Interviewer: The target is a TfoX N-terminal domain-containing protein from the Terrabacteria group, possibly just one domain of it.

Its sequence is: MISASEAFEDLAAAYGEEPGVARRRMFGRDGLSRDGRFFAFLDKRGLVLKLPPATRTALVDAGDATTAEAVSPSMRKTWAIVPYADDPQRWRALTAEAFEHARP

The starting minibinder is: EEEEEEEAERAYFLRVLEEGLQPYEVKDPREERLRRRAIRIFRREIPGFTEKQREALRAAVNDEDLREMIAEDLIKMAEEEENQ

Modelled complex:
């Protein structure tokens, strides 16, 4: 029903109420930062999230995400690309994990 | 004063990205040319950044994972410019 862009807009609006979170855009990339550190951004392939290693590994092993090397090789070990798959609740749940992982 | 801080931050951004691009360490002449153009594009664009754009850049360059993404984006822009 809603598009990936609309799902991200909903995430950005929800996190706009969280202290320390800012929506930031650079070079056409639109993302969310916590205390000056990005933890999520939208890519044409899906939502790119900086996730705890166990979560990232489990998602990739299950085929539910890919490592973020398609965005950049340096992101392969810490970031994952999660396709939308018309499941905004999954994006919401995983973004919450990335948000907590971005804790200073 | 605030103007001095902006110039220092701009110089910091340039240094970090130039180090990541390091065009003089690349053996492929085409890649070296693209990296030099990417640096020129960045130098051209950074004075016009808004405060929001500077905040975004600051957040990205302080994350080593994202520095390479930014450098690759600049190289892609340089490649698009070269092909026009």
């Amino acid at each position: 029903m809603i598009s990936a862009s609309e799902a991200f807009e909903d995430l950005a609006a929800a996190y706009g109420e969280e202290p320390g979170v800012a929506r930031r855009r650079m070079f056409g990339r639109d993302g969310l930062s916590r205390d000056g550190r990005f933890f999520a951004f939208l890519d044409k392939r899906g939502l790119v999230l900086k996730l705890p290693p166990a979560t990232r590994t489990a998602l990739v092993d299950a085929g539910d995400a890919t490592t973020a090397e398609a965005v950049s090789p340096s992101m392969r070990k810490t970031w994952a690309i999660v396709p939308y798959a018309d499941d905004p609740q999954r994006w919401r749940a995983l973004t919450a994990e990335a948000f907590e992982h971005a804790r200073p | 004063e605030e103007e001095e801080e902006e110039e220092a931050e701009r110089a910091y951004f340039l240094r970090v990205l130039e180090e990541g691009l390091q065009p003089y360490e690349v053996k492929d002449p085409r890649e070296e040319r693209l990296r030099r153009r990417a640096i020129r594009i960045f130098r051209r664009e950074i004075p016009g950044f808004t405060e929001k754009q500077r905040e975004a850049l600051r957040a990205a360059v302080n994350d080593e994972d994202l520095r390479e993404m930014i450098a690759e984006d600049l190289i892609k822009m340089a490649e698009e410019e070269e092909n026009q």

What does the site look like?

Designer: Target M26, F27, F38, F41, M75 and W79 form a hydrophobic surface, bordered by the positive R24, R29 and K50. The binder meets it mainly with helices 3 and 4. Every structure, gain, loss and tie here is calculated rather than measured.

Interviewer: The first step is F49L/L66P/L74I. Binder F49 and L74 rest on target F27, and L66 on target F38, M75 and W79. Is the effect on affinity positive, negative or null?

Designer: Strongly negative, by prediction, with no reliable pose. Proline probably distorts helix 4, though the three mutations cannot be separated.

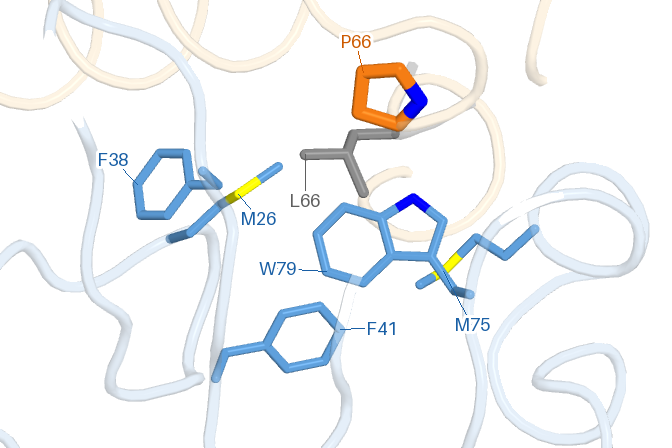
L66P near target M26, F38, F41, M75 and W79, with the old side chain gray, the new one orange and target residues blue. These views use one predicted model apiece and draw its polar contacts as dashes; the text counts only contacts that most of the models share.

Interviewer: Binder I70, in helix 4, contacts target M26 and F27. Does I70V at least match the start?

Designer: It is predicted to surpass it, and becomes the incumbent. Valine keeps both contacts, although binder F42 loses target F27. The smaller side chain may simply fit more comfortably.

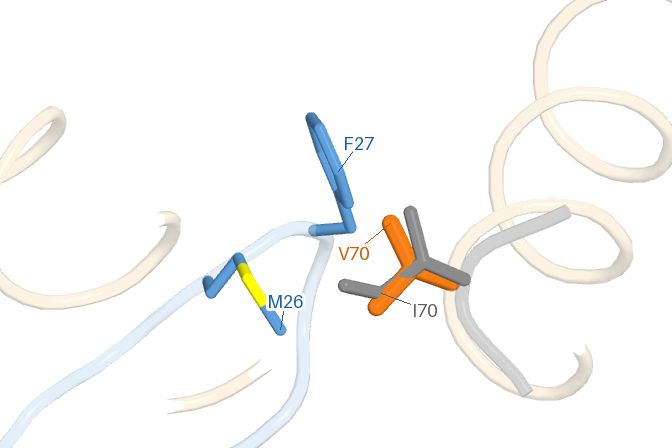
I70V beside target M26 and F27.

Interviewer: In A59R/K76R, binder A59 in helix 3 touches target F38, while K76 in helix 4 has no lasting partner. Does the modelled complex tighten or loosen?

Designer: It loosens greatly, and no dependable pose emerges. Arginine may be too bulky for the alanine's place, but neither mutation is isolated.

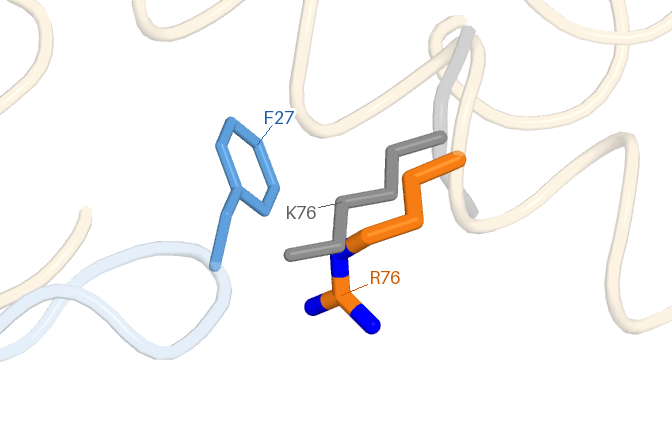
K76R near target F27, overlaid on the earlier pose.

Interviewer: Next is Q53D/E72Y/M77L. Binder Q53, in helix 3, has no regular contact. In helix 4, E72 grazes target V71, S72 and P73, and M77 leans on target F27. Is affinity gained or lost?

Designer: Much is lost, the prediction says. Without a trustworthy pose, contacts cannot show which mutation matters.

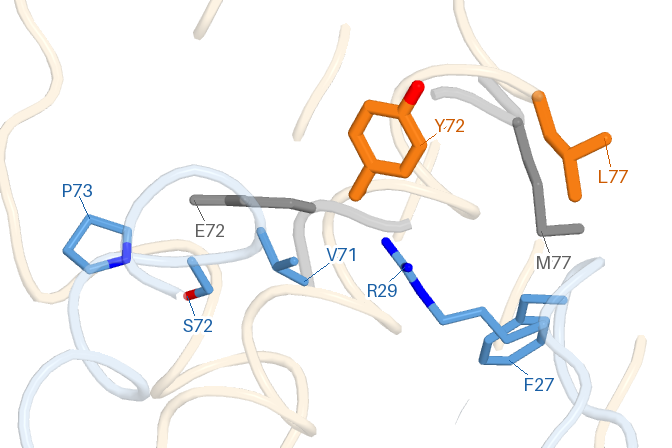
E72Y and M77L by target F27, V71, S72 and P73, overlaid on the earlier pose.

Interviewer: Binder E5, in helix 1, makes no persistent target contact. Does E5L disrupt association?

Designer: Yes, severely in the model, which finds no convincing pose. The contacts do not explain it.

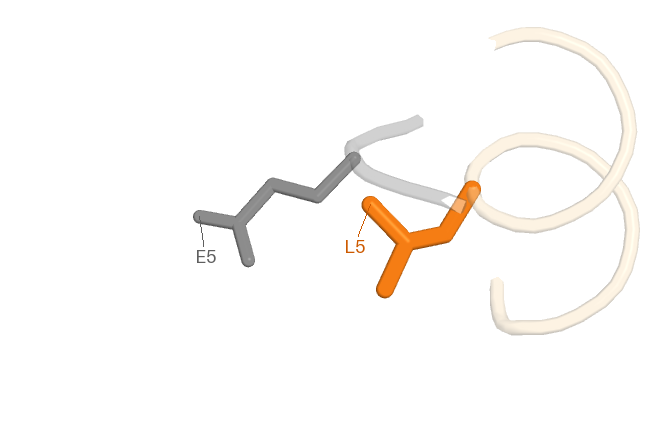
E5L overlaid on the earlier pose, with no target residue near enough to draw.

Interviewer: How do you rate P47E/L74V? Binder P47, in helix 2, has no steady partner, and L74 lies against target F27.

Designer: Strongly positive for predicted affinity, so both mutations join the incumbent. E47 stays uninvolved and V74 keeps target F27. Binder F42 regains F27, while binder D65 loses target M75. Removing a helical proline or trimming the leucine could each improve the fit.

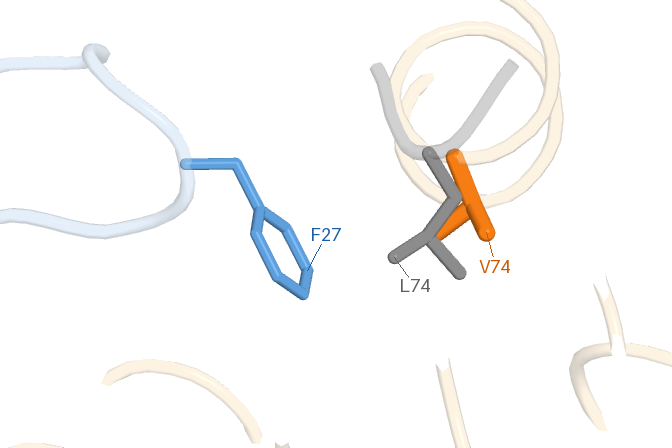
L74V against target F27.

Interviewer: Does Q53D alone, replacing that uninvolved glutamine, meet the incumbent's standard?

Designer: No, it is predicted to fall short. D53 finds no partner either. Binder E45 and L57 reach target F27 and binder A59 reaches target G36, but binder V70 loses target M26. Aspartate suits helices poorly, which may unsettle helix 3.

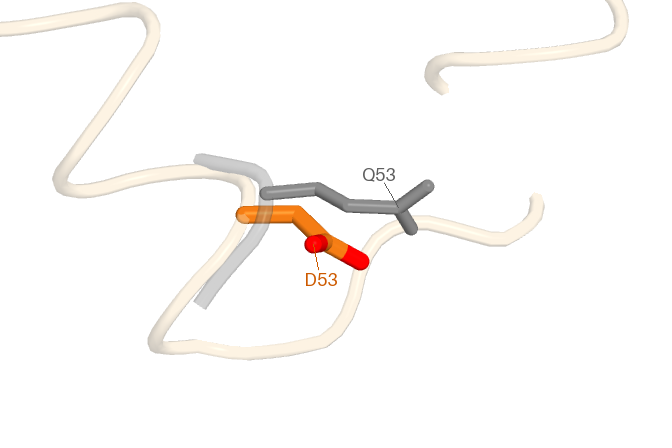
Q53D, with no target residue close enough to show.

Interviewer: K52A/A59R changes helix 3 at binder K52, which lacks a steady contact, and A59, which sits on target F38. Tighter or looser?

Designer: Far looser in the model, with no credible pose. A59R recurs, which raises suspicion without isolating it.

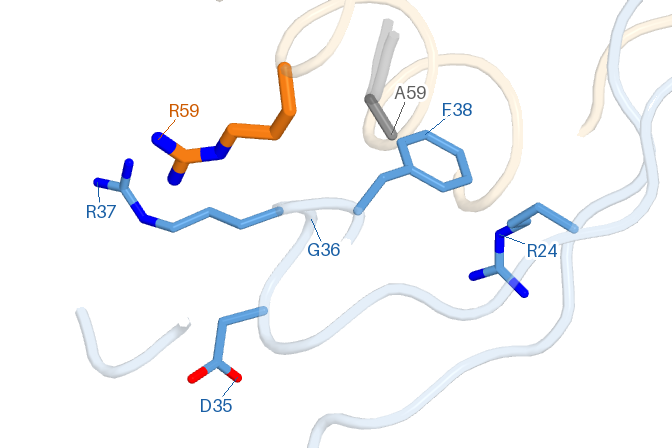
A59R among target R24, D35, G36, R37 and F38.

Interviewer: Consider P23K/N62A/K76R. Binder P23 in helix 1 and N62 in helix 3 have no stable contacts, and K76 now lies near the like-charged target R29. Does affinity rise or fall?

Designer: Predicted affinity rises, and all three enter the incumbent. K23 has no partner, A62 brushes target G36 and R37, and R76 remains near R29. Binder A59 gains target G36 and binder D73 settles against R29, though binder D65 loses a salt bridge to target K50. Lysine and alanine may stabilize their helices, but the credit cannot be divided.

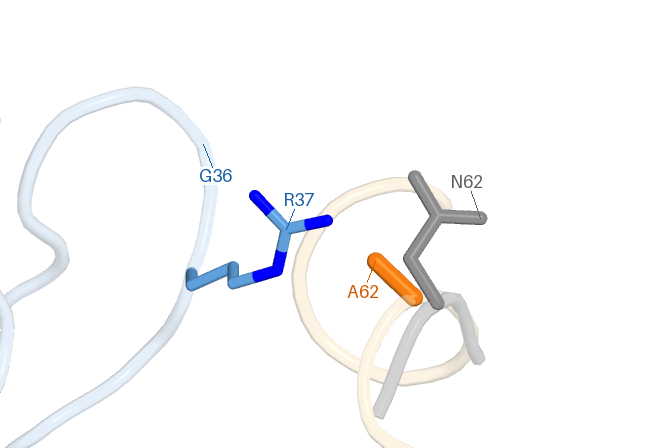
N62A beside target G36 and R37.

Interviewer: Binder D63, in a loop, forms a salt bridge with target K50. Does D63E disrupt association?

Designer: Yes, it is predicted to weaken it. E63 keeps the bridge and adds a hydrogen bond to target F38's backbone. However, binder E55 loses its salt bridge to target R24, and binder A59 loses target G36. The extra length may displace helix 3.

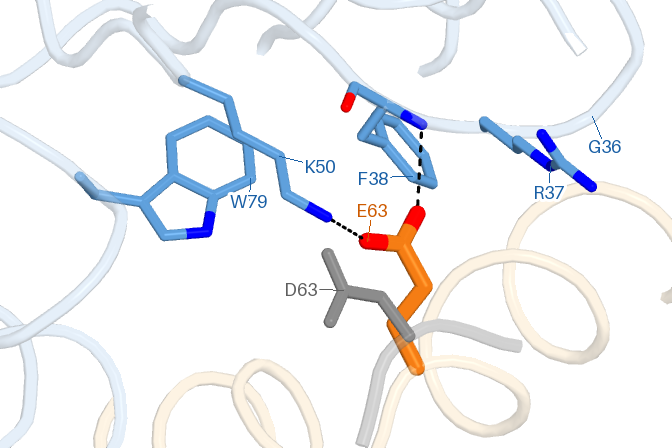
D63E near target F38, K50 and W79.

Interviewer: Rate K52A/A60M. Binder K52 has no regular partner, while A60, in helix 3, nestles against target M26 and F38.

Designer: Negative for affinity, most likely. M60 keeps both and reaches target F41, and A52 skims target R24, but binder A59 loses F38. Methionine may wedge the helix away, though K52A could contribute.

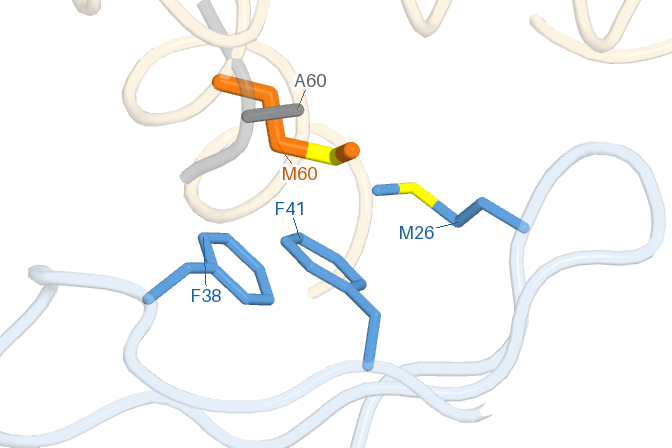
A60M among target M26, F38 and F41.

Interviewer: Binder A59 now contacts target G36 and F38. Is A59R alone at least as good as the incumbent?

Designer: No, it comes out weaker in the model. R59 keeps G36 and hydrogen-bonds to target D35's backbone, but leaves F38. Binder A60 loses target M26 and F38, and the bridge from binder E55 to target R24 goes. Bulk here seems to prevent close seating, consistent with both earlier A59R variants.

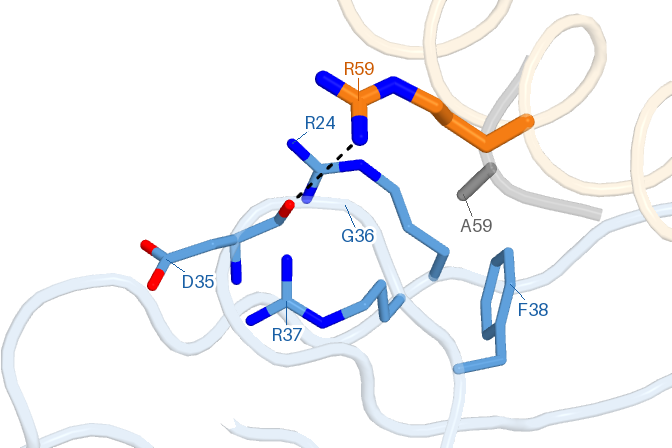
A59R by target D35, G36 and F38.

Interviewer: Q53D/E72Y/M77L returns on this incumbent. Binder Q53 is still unengaged, E72 grazes target V71 through P73, and M77 touches target F27. Does the complex tighten or loosen?

Designer: The modelled complex loosens. Y72 rests on target S72 and P73, L77 keeps F27, and D53 just reaches target R24 and M26. Q53D is a plausible cause, given its earlier result alone.

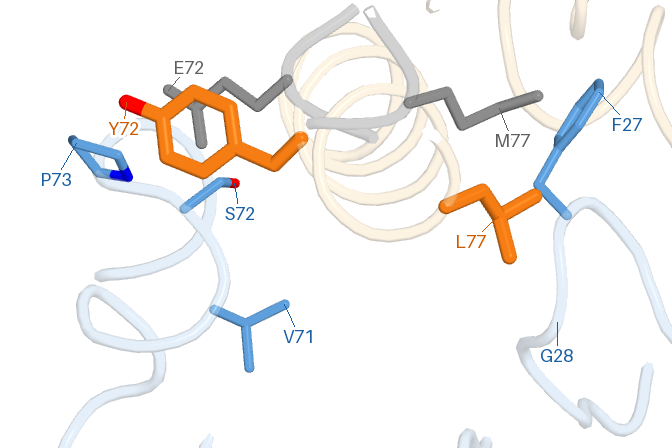
E72Y and M77L near target F27, S72 and P73.

Interviewer: Now A60R/E68K/M69V. Binder A60 touches target M26 and F38. In helix 4, E68 hydrogen-bonds to target S74's backbone, while M69 contacts target R29, F41, V71 and M75 and makes a backbone hydrogen bond to target S72. Gain or loss?

Designer: A large predicted loss. R60 adds hydrogen bonds to the backbone of target R24 and R29, but K68 loses its bond, V69 retains only R29 and M75, and binder E55's bridge breaks. Lost hydrophobic contact and added positive charge beside target arginines could both hurt.

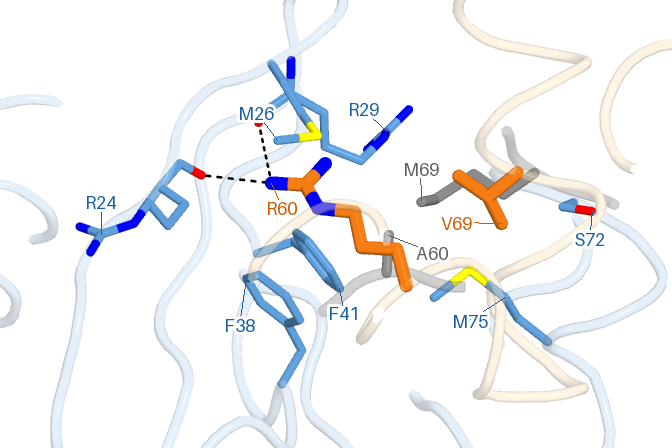
M69V and A60R among target R24, M26, R29, F38, F41 and M75.

Interviewer: Does E72Y alone disrupt association, given binder E72's faint contact with target V71, S72 and P73?

Designer: No, predicted association is about the same, and the incumbent stays. Tyrosine lies against S72 and P73, and binder E68 also reaches S72. This edge position seems to tolerate a ring without profiting from it.

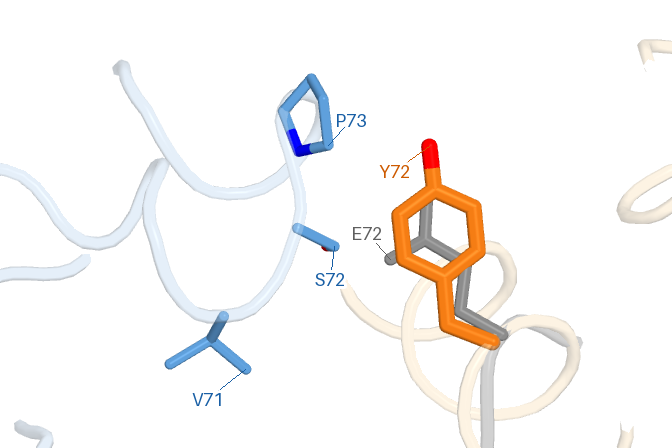
E72Y beside target V71, S72 and P73.

Interviewer: Rate Q53D alone on this incumbent, where binder Q53 still has no steady partner.

Designer: Strongly negative, by prediction. D53 forms a salt bridge with target R24, but binder E55 loses its own, and binder A60 loses target M26. Competition for R24 cannot explain the earlier loss, where D53 had no partner, so a disturbed helix 3 fits both better.

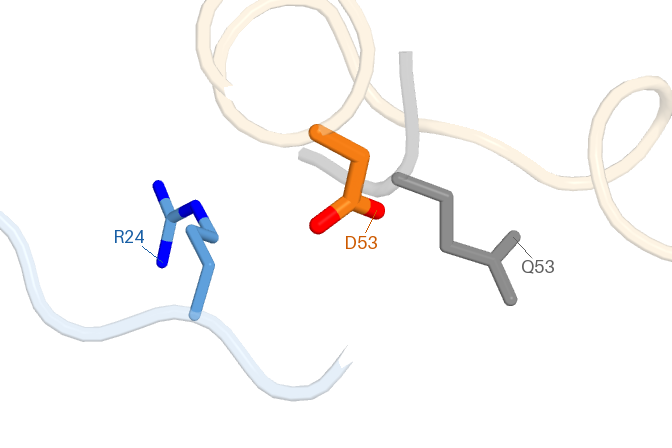
Q53D near target R24.

Interviewer: Which design is best overall?

Designer: The one carrying P23K/P47E/N62A/I70V/L74V/K76R. Its interface is confidently modelled, and it is predicted to bind far better than the start.

Its sequence is: EEEEEEEAERAYFLRVLEEGLQKYEVKDPREERLRRRAIRIFRREIEGFTEKQREALRAAVADEDLREMVAEDVIRMAEEEENQ

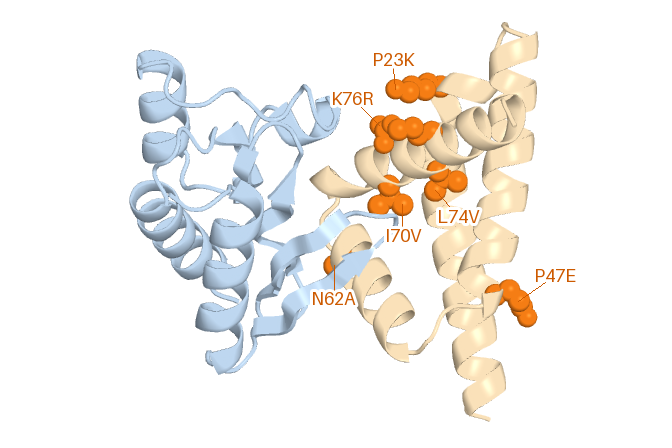
The final complex, with the target pale blue, the binder pale orange and side chains that differ from the start as orange spheres.

Interviewer: What does this target want from a binder?

Designer: The predictions favor a close hydrophobic fit. Binder L66 and M69 cover the patch around target F41 and M75, while binder F42, F49, V74 and M77 surround target F27. Valine suits binder position 70 against target M26, and alanines suit 59 and 60 against target F38. Around this core, acidic binder E55, D63 and D73 pair with target R24, K50 and R29, respectively, and binder D65 and E68 hydrogen-bond to target S74.

The predictions argue against arginine at binder position 59, aspartate at 53, glutamate at 63 and leucine at 5. From combined mutations only, they also caution against bulk at 60, proline at 66 and shortening M69. A new contact appears to be worth little if it displaces established ones.